# Refining a minibinder against an ArdB family protein

The target, an ArdB family protein from Enterobacterales (possibly one domain of it): MANIVTAKIYGPAQKMRFLPYAFAEFYLQAENYVCSFMKKYAVGYDGGCWEYITYENGACAFIAPDGYQLTLPNYFDEPVSAKEAGIIVALYAYSHFCCVAFERGWQPSAITRCGTLPKRSRRSHRAVFFGQ

The starting design, a minibinder of 69 residues: MSFFENLKDVVKNQLEKQPMRPDDRLNFLNRVYPLMEVILQESPDPDDKDLRDFIDFIKRLRKETKKRQ

A model of the two together, with the target as the first chain:
Amino acid sequence: MANIVTAKIYGPAQKMRFLPYAFAEFYLQAENYVCSFMKKYAVGYDGGCWEYITYENGACAFIAPDGYQLTLPNYFDEPVSAKEAGIIVALYAYSHFCCVAFERGWQPSAITRCGTLPKRSRRSHRAVFFGQ
Amino acid sequence: MSFFENLKDVVKNQLEKQPMRPDDRLNFLNRVYPLMEVILQESPDPDDKDLRDFIDFIKRLRKETKKRQ
């Protein structure tokens, strides 16, 4: 069995703890990107409650509200689970925002911090974003 | 196309169609590599051919990107 342990699962009310951790100052753009991606490629997507996972090895991923038929530009056209959809979206988002990072916020140093999980959840300093 | 073939294709297309600066490419792969490890751990069939191809592909890319640094 591998050594990787789920560090934390964030519900929809805690997305503002996850998004800045994973996407730094592009966290609002990342949210918009995910919404646009699902509207374009996930058949029947009409929003829903997302979850977010961090792992002790530094991995960050989404869990979509449901499973969907994804019809992607690379000719992938298959049903996927909520977790599988979240992994696919995460890969697209990472690729996109690594290119955008030239404009700030997602620097190589942010990658170094991404590999270090928040120490204990101490009533995160960023809970205020849930009110947006 | 299988789920794992799709993941490999996504990474390949992003790195080949839109070349990144070496630091940004390494940045992207450092995000992908831990996720790859989780995918392997959570797979019900760790010997799935497409999964192994994806794993090998990411490992090779990361090694090659570090050499170009």

The site centers on a target helix that presents Ile87, Ile88, Leu91, Tyr92, Tyr94, Ser95, Cys98, Cys99 and Phe102. The binder lays two helices against this largely nonpolar surface. Helix 1 also reaches the target's Asn74 and Phe76, while helix 2 runs from the target's Phe102 toward its Tyr55, Asn57 and Lys83.

Every structure and binding effect described here is computed rather than measured. Each variant carries two binder substitutions and is compared with the reference, the best design up to that point.

## 1. Phe28His/Gln41Asn

The modeled complex suggests that Phe28His/Gln41Asn binds more loosely than the starting design. His28 occupies the same patch as phenylalanine, against target Tyr94, Ser95 and Cys98, but offers a smaller, more polar ring. Asn41, a carbon shorter than glutamine, loses the packing and backbone hydrogen bond to target Ile4 and only grazes target Val5. Either change could account for the decline.

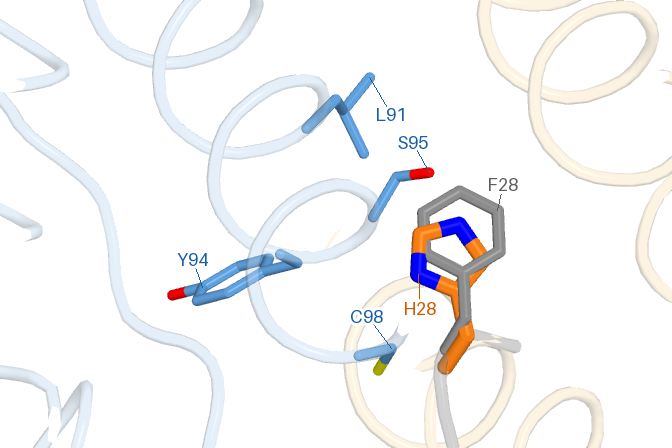
Phe28His beside target Leu91, Tyr94, Ser95 and Cys98, with the old side chain in gray, the new one in orange and target residues in blue. In every panel, a dashed line is a polar contact in that particular model; the text follows the consensus of the predictions, so the two can differ.

## 2. Asn6Met/Phe28Val

Asn6Met/Phe28Val looks like a step backward in the prediction. Met6 adds packing against target Leu72 and Ile88 but gives up asparagine's hydrogen bond to target Asn74. Val28 reaches only target Cys98, leaving the Tyr94 and Ser95 that the ring covered. The extra nonpolar contact apparently cannot make up for these losses.

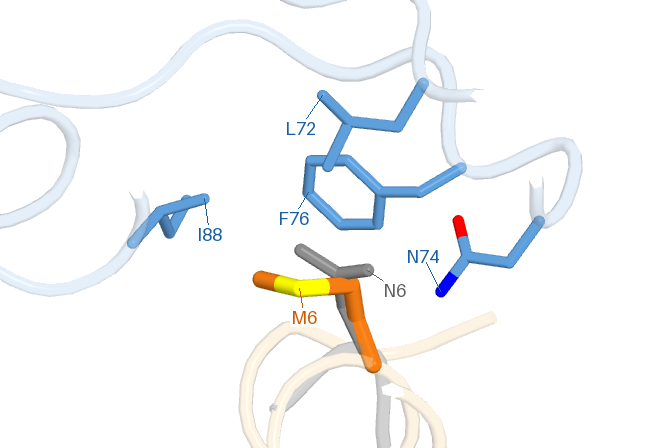
Asn6Met with target Leu72, Asn74, Phe76 and Ile88.

## 3. Asn30Val/Arg31Val

With Asn30Val/Arg31Val, the binder is likely poorer than the reference. Position 30, in helix 2, makes no lasting target contact with either side chain. Arg31 hydrogen-bonds to the backbone of target Ala22 and packs against target Tyr94, Ile111 and Cys114, whereas valine touches just Tyr94 and Thr112. The shortened reach at 31 is the more plausible cause.

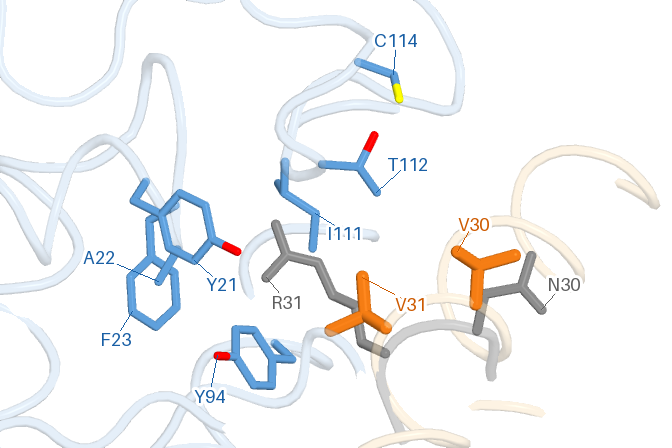
Arg31Val and Asn30Val near target Ala22, Tyr94, Ile111, Thr112 and Cys114.

## 4. Asp23Glu/Asp24Val

The Asp23Glu/Asp24Val variant shows improved predicted binding. Early in helix 2, Asp23 only brushes target Pro108, but the longer glutamate rests against target Phe102. Val24 keeps aspartate's contact with Phe102 and adds target Cys98 and Cys99. Replacing a carboxylate with a hydrocarbon plausibly suits this nonpolar patch, although the two effects cannot be separated. Both substitutions enter the reference.

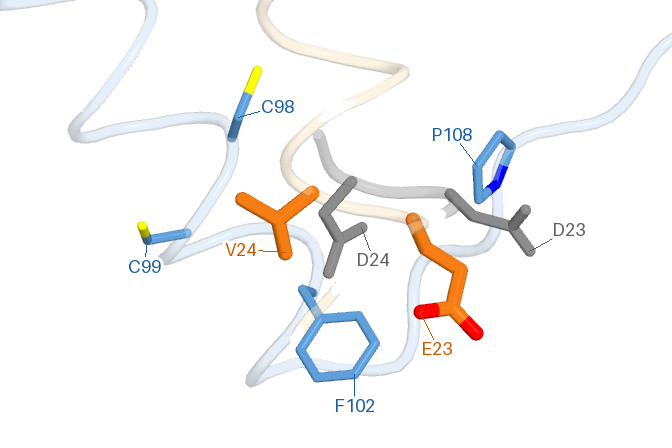
Asp24Val and Asp23Glu with target Cys98, Cys99, Phe102 and Pro108.

## 5. Met1Glu/Leu7Phe

The bottom line on Met1Glu/Leu7Phe is much poorer predicted binding. Met1 lies against target Phe76, and the charged glutamate finds no stable partner. Phe7, in helix 1, meets the same target Ile87 and Leu91 as leucine, but binder Val32 and Ile39 lose their hold on those residues. The larger ring may be propping helix 2 away from the surface.

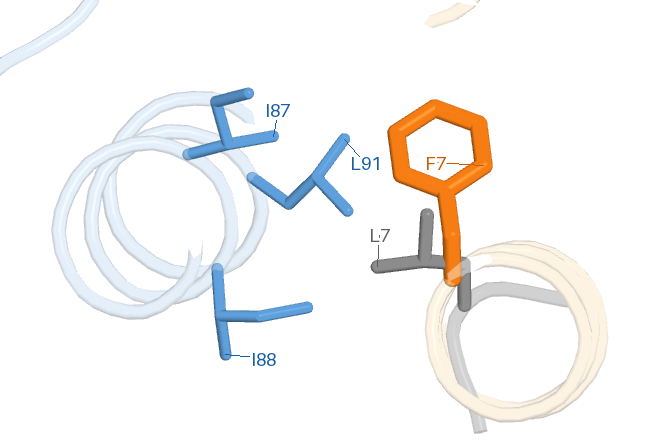
Leu7Phe with target Ile87, Ile88 and Leu91.

## 6. Val11Arg/Asn27Gln

Val11Arg/Asn27Gln is computed to be a large regression from the reference. Val11 sits at the edge of target Leu91, and Asn27 packs against target Cys98 and Pro108. The variant cannot be placed reliably on the target, so its contacts are unknown. A long, charged arginine beside the nonpolar center is a reasonable suspect, but Gln27 is not cleared.

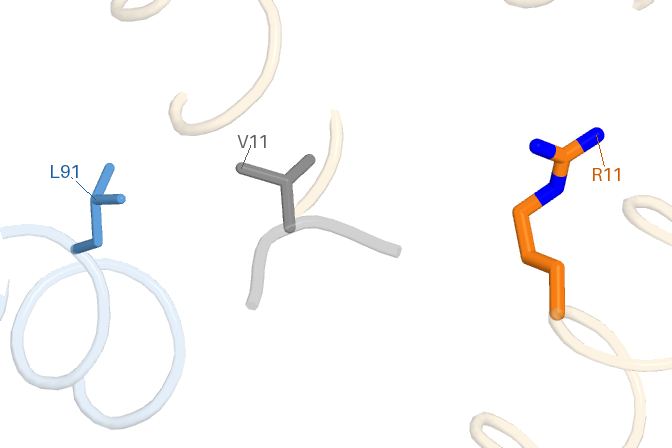
Val11Arg near target Leu91, with the variant laid onto the reference pose.

## 7. Asn6Pro/Arg62Thr

Modeling suggests that Asn6Pro/Arg62Thr loosens binding. Pro6 packs against target Leu72 and Phe76 but cannot hydrogen-bond to target Asn74 as asparagine does, and proline tends to distort a helix. Binder Arg31 also ends up near the like-charged target Arg113. Position 62, in helix 3, has no persistent target contact before or after, which points toward the proline.

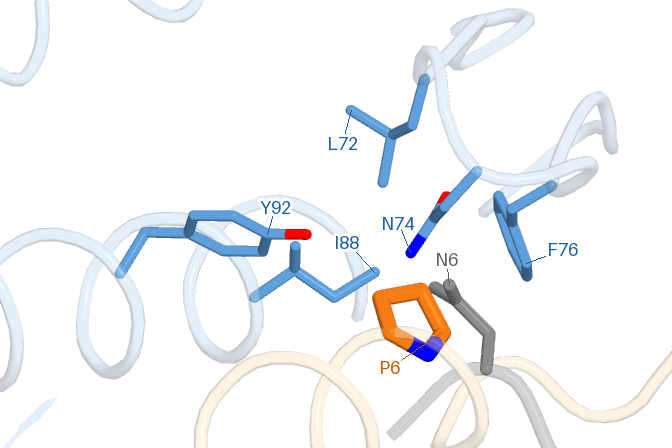
Asn6Pro with target Leu72, Asn74, Phe76, Ile88 and Tyr92.

## 8. Asn6Trp/Glu42Val

The Asn6Trp/Glu42Val mutant looks like a long step backward in the model. Trp6 spreads over target Leu72, Phe76 and Ile88 at the expense of the hydrogen bond to target Asn74. Glu42, in helix 2, forms a salt bridge with target Lys83 and a hydrogen bond with target Tyr55, and valine replaces neither. Removing polar anchors from both helices may explain the size of the drop.

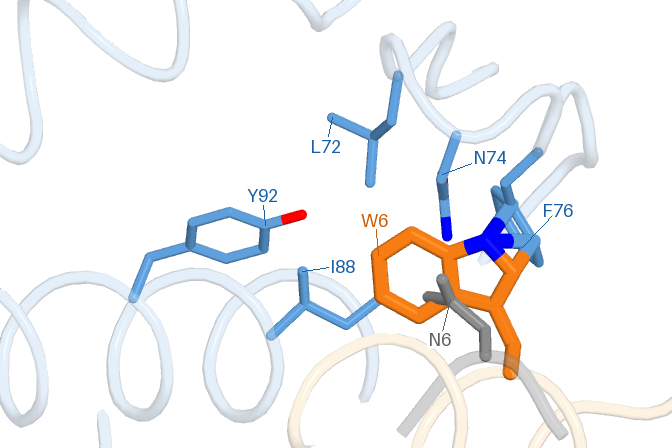
Asn6Trp with target Leu72, Asn74, Phe76, Ile88 and Tyr92.

## 9. Gln18Arg/Arg31Met

Gln18Arg/Arg31Met is likely on par with the reference. In the loop after helix 1, Arg18 keeps glutamine's contact with target Cys99 and adds packing and a hydrogen bond to target His96. Met31 stays on target Tyr94 but loses the bond to the target's Ala22 backbone. A gain may be canceling a loss, or both may be small. Neither substitution is carried forward.

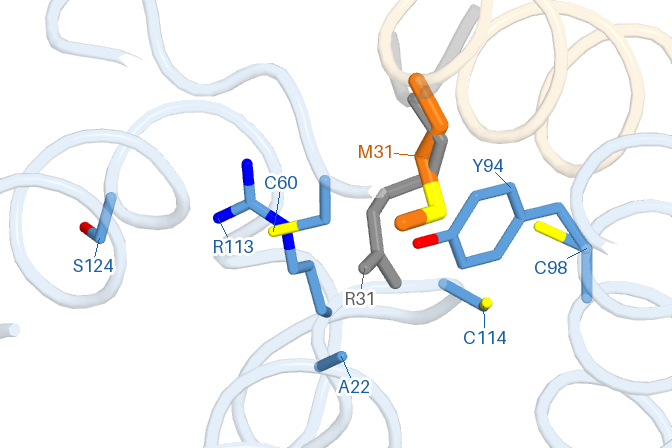
Arg31Met near target Ala22, Tyr94, Cys98, Arg113 and Cys114.

## 10. Arg62Met/Lys66Arg

The Arg62Met/Lys66Arg variant shows essentially unchanged predicted binding. Both positions lie in helix 3, and neither the old nor the new side chains engage the target consistently. That probably explains their indifference, and the reference stands.

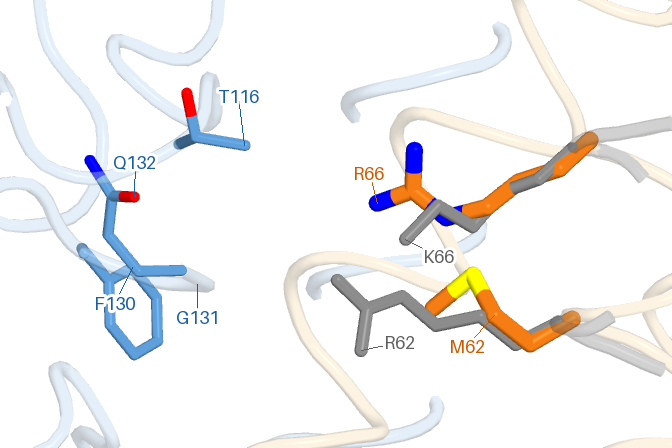
Lys66Arg and Arg62Met, shown with target Thr116, Phe130, Gly131 and Gln132.

## 11. Asn6Glu/Val38Leu

For Asn6Glu/Val38Leu, the prediction comes down to poorer binding. Glu6 retains the hydrogen bond to target Asn74, adds one to target Tyr92 and packs more widely. Leu38 extends beyond valine's partner, target Tyr55, to target Val5, Asn57 and Phe129. However, the binder shifts, and its Glu37 loses a hydrogen bond to target Asn57. Longer side chains may gain local contacts while disturbing the overall fit.

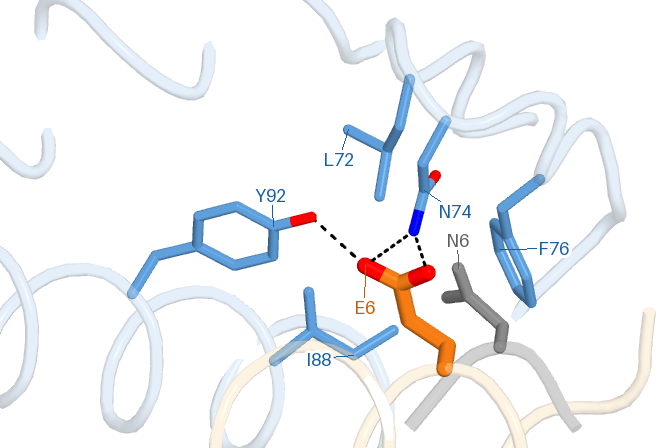
Asn6Glu with target Leu72, Asn74, Phe76, Ile88 and Tyr92.

## 12. Asn27Thr/Glu37Tyr

Asn27Thr/Glu37Tyr registers no real change in computed binding. Thr27 stays against target Cys98, picks up target Ile111 and hydrogen-bonds to the backbone of target Pro108, which asparagine merely packs against. Farther along helix 2, Tyr37 gives up glutamate's hydrogen bond to target Asn57 and scarcely touches it. The exchange appears roughly even, and the reference is kept.

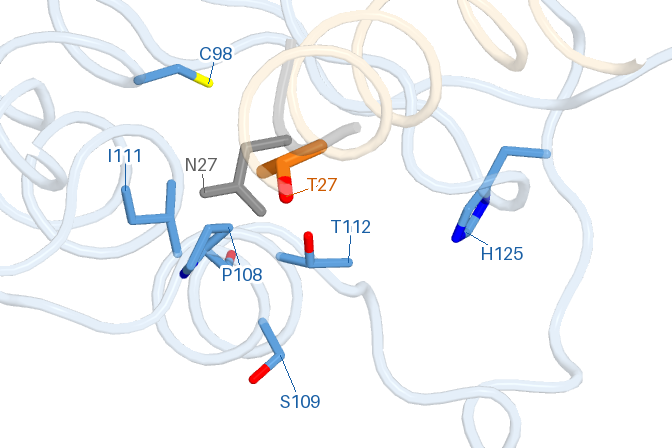
Asn27Thr with target Cys98, Pro108, Ser109 and Ile111.

## 13. Gln14Glu/Glu23Ile

The modeled complex suggests that Gln14Glu/Glu23Ile tightens binding. Glu14, in helix 1, preserves glutamine's packing and hydrogen bond with target Ser95 and also lies against target Tyr92. Ile23 meets target Phe102 just as glutamate does, but a hydrocarbon is plausibly a better partner for an aromatic ring. Neither can be credited alone, and both pass into the new reference.

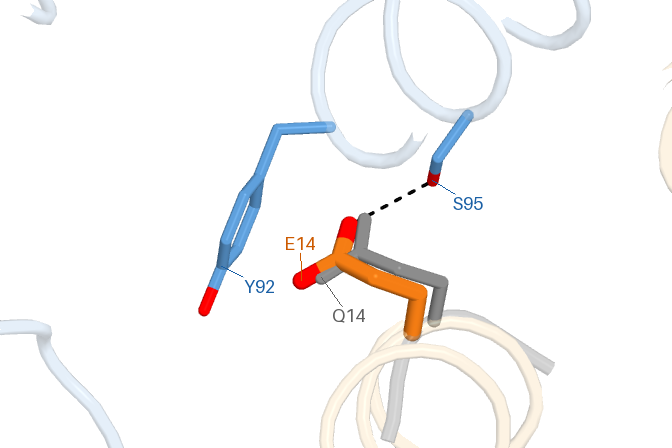
Gln14Glu with target Tyr92 and Ser95.

## 14. Leu7Phe/Val10Ala

Leu7Phe/Val10Ala looks like a setback in the prediction. Phe7 again keeps leucine's partners, target Ile87 and Leu91, and binder Val32 again loses Leu91. One turn along helix 1, Ala10 retains target Tyr92 but falls short of Leu91, which valine reaches. Binder Phe28 gains contact with Leu91, yet the rearranged center seems to fit less well.

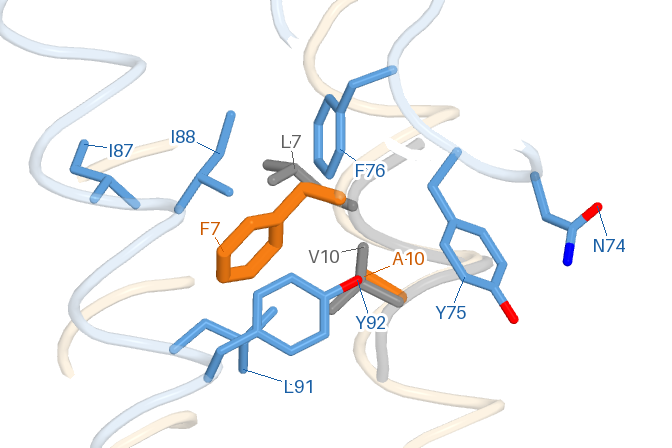
Leu7Phe and Val10Ala with target Ile87, Ile88, Leu91 and Tyr92.

## 15. Phe28Trp/Arg31Thr

With Phe28Trp/Arg31Thr, the binder is likely weaker than the reference. Trp28 keeps target Tyr94 and Ser95, adds target Cys98 and hydrogen-bonds to the backbone of target Leu91, although binder Val11 loses contact with that leucine. Thr31 still touches Tyr94 but no longer bonds to target Ala22. As with valine, a short, branched side chain may serve position 31 poorly, and the bulk of tryptophan could contribute.

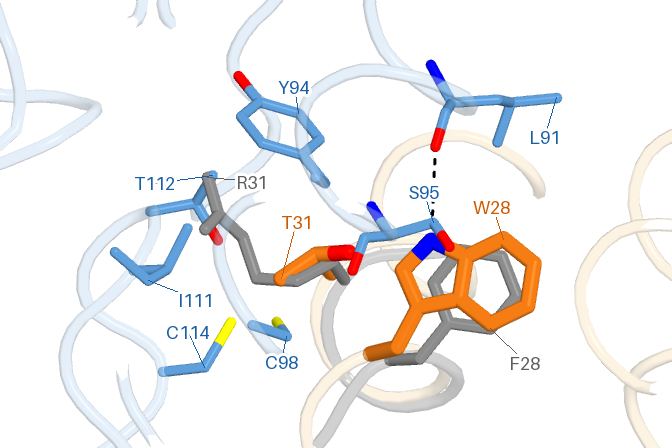
Arg31Thr and Phe28Trp with target Leu91, Tyr94, Ser95, Cys98 and Thr112.

## 16. Asn27Phe/Arg31Met

The Asn27Phe/Arg31Met variant shows sharply reduced predicted binding. Phe27 leaves asparagine's partner, target Ile111, for target Tyr94, Ser95 and Cys98, the area that binder Phe28 serves. Met31 loses the bond to target Ala22, and binder Leu7 comes off target Ile87 and Leu91. Since Met31 is tolerated in variant 9, crowding by Phe27 is the likelier cause, though Arg18 may have compensated there.

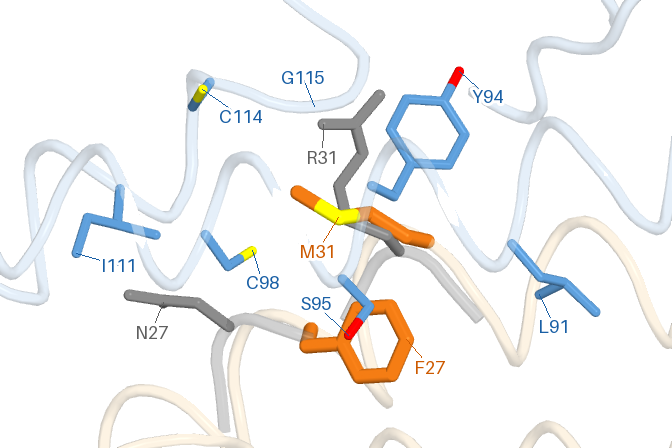
Arg31Met and Asn27Phe with target Tyr94, Ser95, Cys98, Ile111 and Gly115.

## 17. Val11Phe/Glu14Gln

The net result for Val11Phe/Glu14Gln is far poorer predicted binding. Phe11 contacts only target Leu91, as valine does, and the restored Gln14 still hydrogen-bonds to target Ser95. Elsewhere, binder Met1, Asn6 and Val10 lose interactions with target Phe76, Asn74 and Leu91, respectively. Earlier references accommodate glutamine at 14, so the bulky Phe11 is more likely to be unseating helix 1.

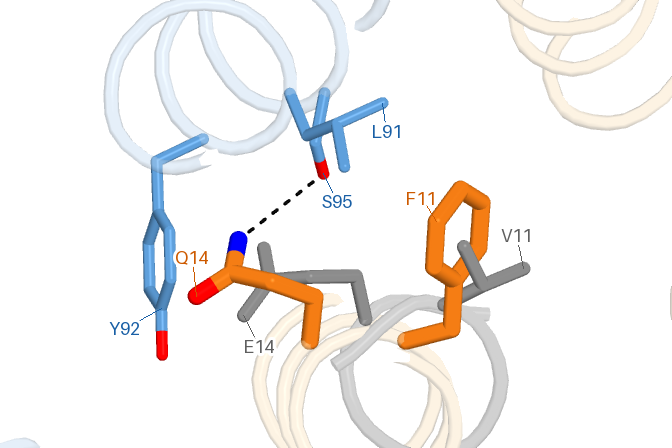
Glu14Gln and Val11Phe with target Leu91, Tyr92 and Ser95.

## 18. Val38Glu/Glu42Asp

Val38Glu/Glu42Asp is computed to be a regression from the reference. Glu38 stays on target Tyr55 and gains a hydrogen bond to target Asn57, but loses valine's nonpolar contact with target Ile4. The shorter Asp42 preserves the salt bridge to target Lys83 but not the hydrogen bond to Tyr55. Pairing the charge is apparently not enough to hold this end of the interface as well.

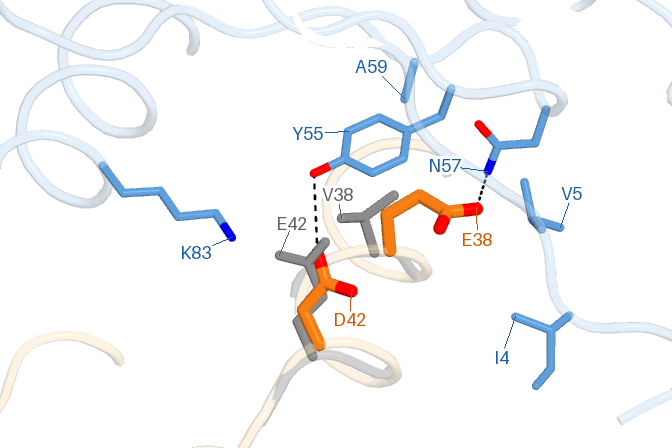
Val38Glu and Glu42Asp with target Ile4, Tyr55, Asn57 and Lys83.

## 19. Asn27Trp/Pro34Trp

Modeling suggests that Asn27Trp/Pro34Trp loosens binding greatly. Trp27 trades target Ile111 for Cys98. Trp34 keeps proline's backbone hydrogen bond to target Asn57, while its packing moves from target Asn57 and Ala59 to Gly58 and Ala59. On helix 1, binder Asn6 and Asp9 both lose their hydrogen bonds to target Asn74, suggesting that the large rings on helix 2 disturb how the whole binder sits.

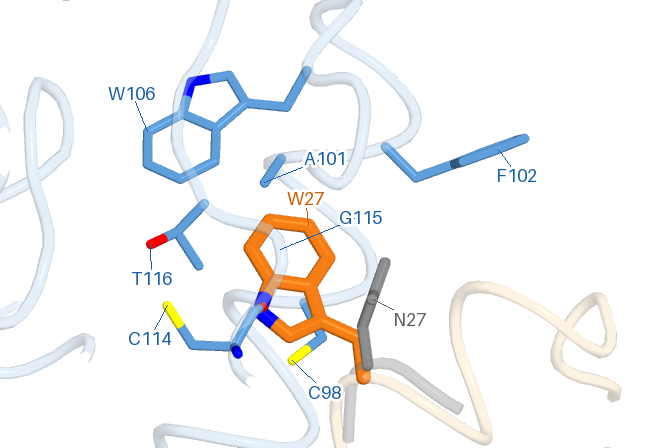
Asn27Trp with target Cys98, Ala101, Phe102 and Trp106.

## What this target wants from a binder

The best design overall is variant 13, which differs from the start by Gln14Glu/Asp23Ile/Asp24Val and is predicted to bind better, with a confidently modeled interface.

Its sequence: MSFFENLKDVVKNELEKQPMRPIVRLNFLNRVYPLMEVILQESPDPDDKDLRDFIDFIKRLRKETKKRQ

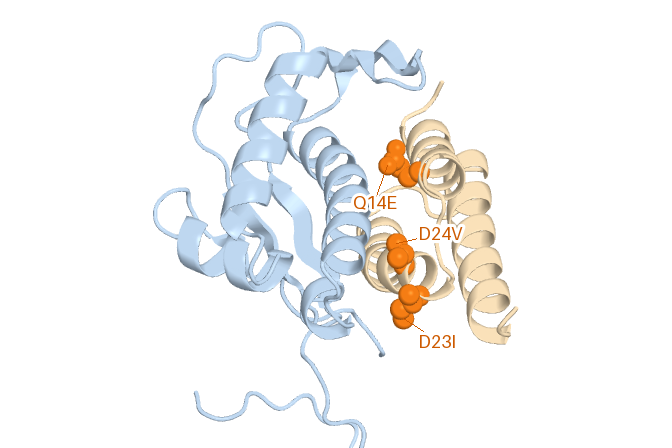
The final complex, with the target in pale blue, the binder in pale orange and the side chains that differ from the start as orange spheres.

The predictions favor a closely fitted nonpolar center. Binder Phe3, Leu7, Val10, Val11, Val32, Leu35 and Ile39 cover target Ile87, Ile88 and Leu91, while binder Phe28 lies on target Tyr94 and Ser95. The gains come toward target Cys98, Cys99 and Phe102, where branched hydrocarbons at binder positions 23 and 24 replace aspartates, together with glutamate at 14 beside target Tyr92 and Ser95.

Around that center, the models favor keeping binder Asn6 and Asp9 at target Asn74, Met1 on target Phe76, Val38 against target Ile4 and Tyr55, and a glutamate at 42 long enough to reach both target Lys83 and Tyr55. Binder position 31 seems to need a long side chain on target Tyr94, and position 27 a small polar one. The positions tested in helix 3 appear to offer little.

The main things to avoid are larger side chains at binder positions 7, 11 and 27, short branched ones at 31, and replacements for Asn6 or Phe28. Because the substitutions come in pairs, each of these preferences is an inference, but together they favor side chains that fit the site without displacing their neighbors.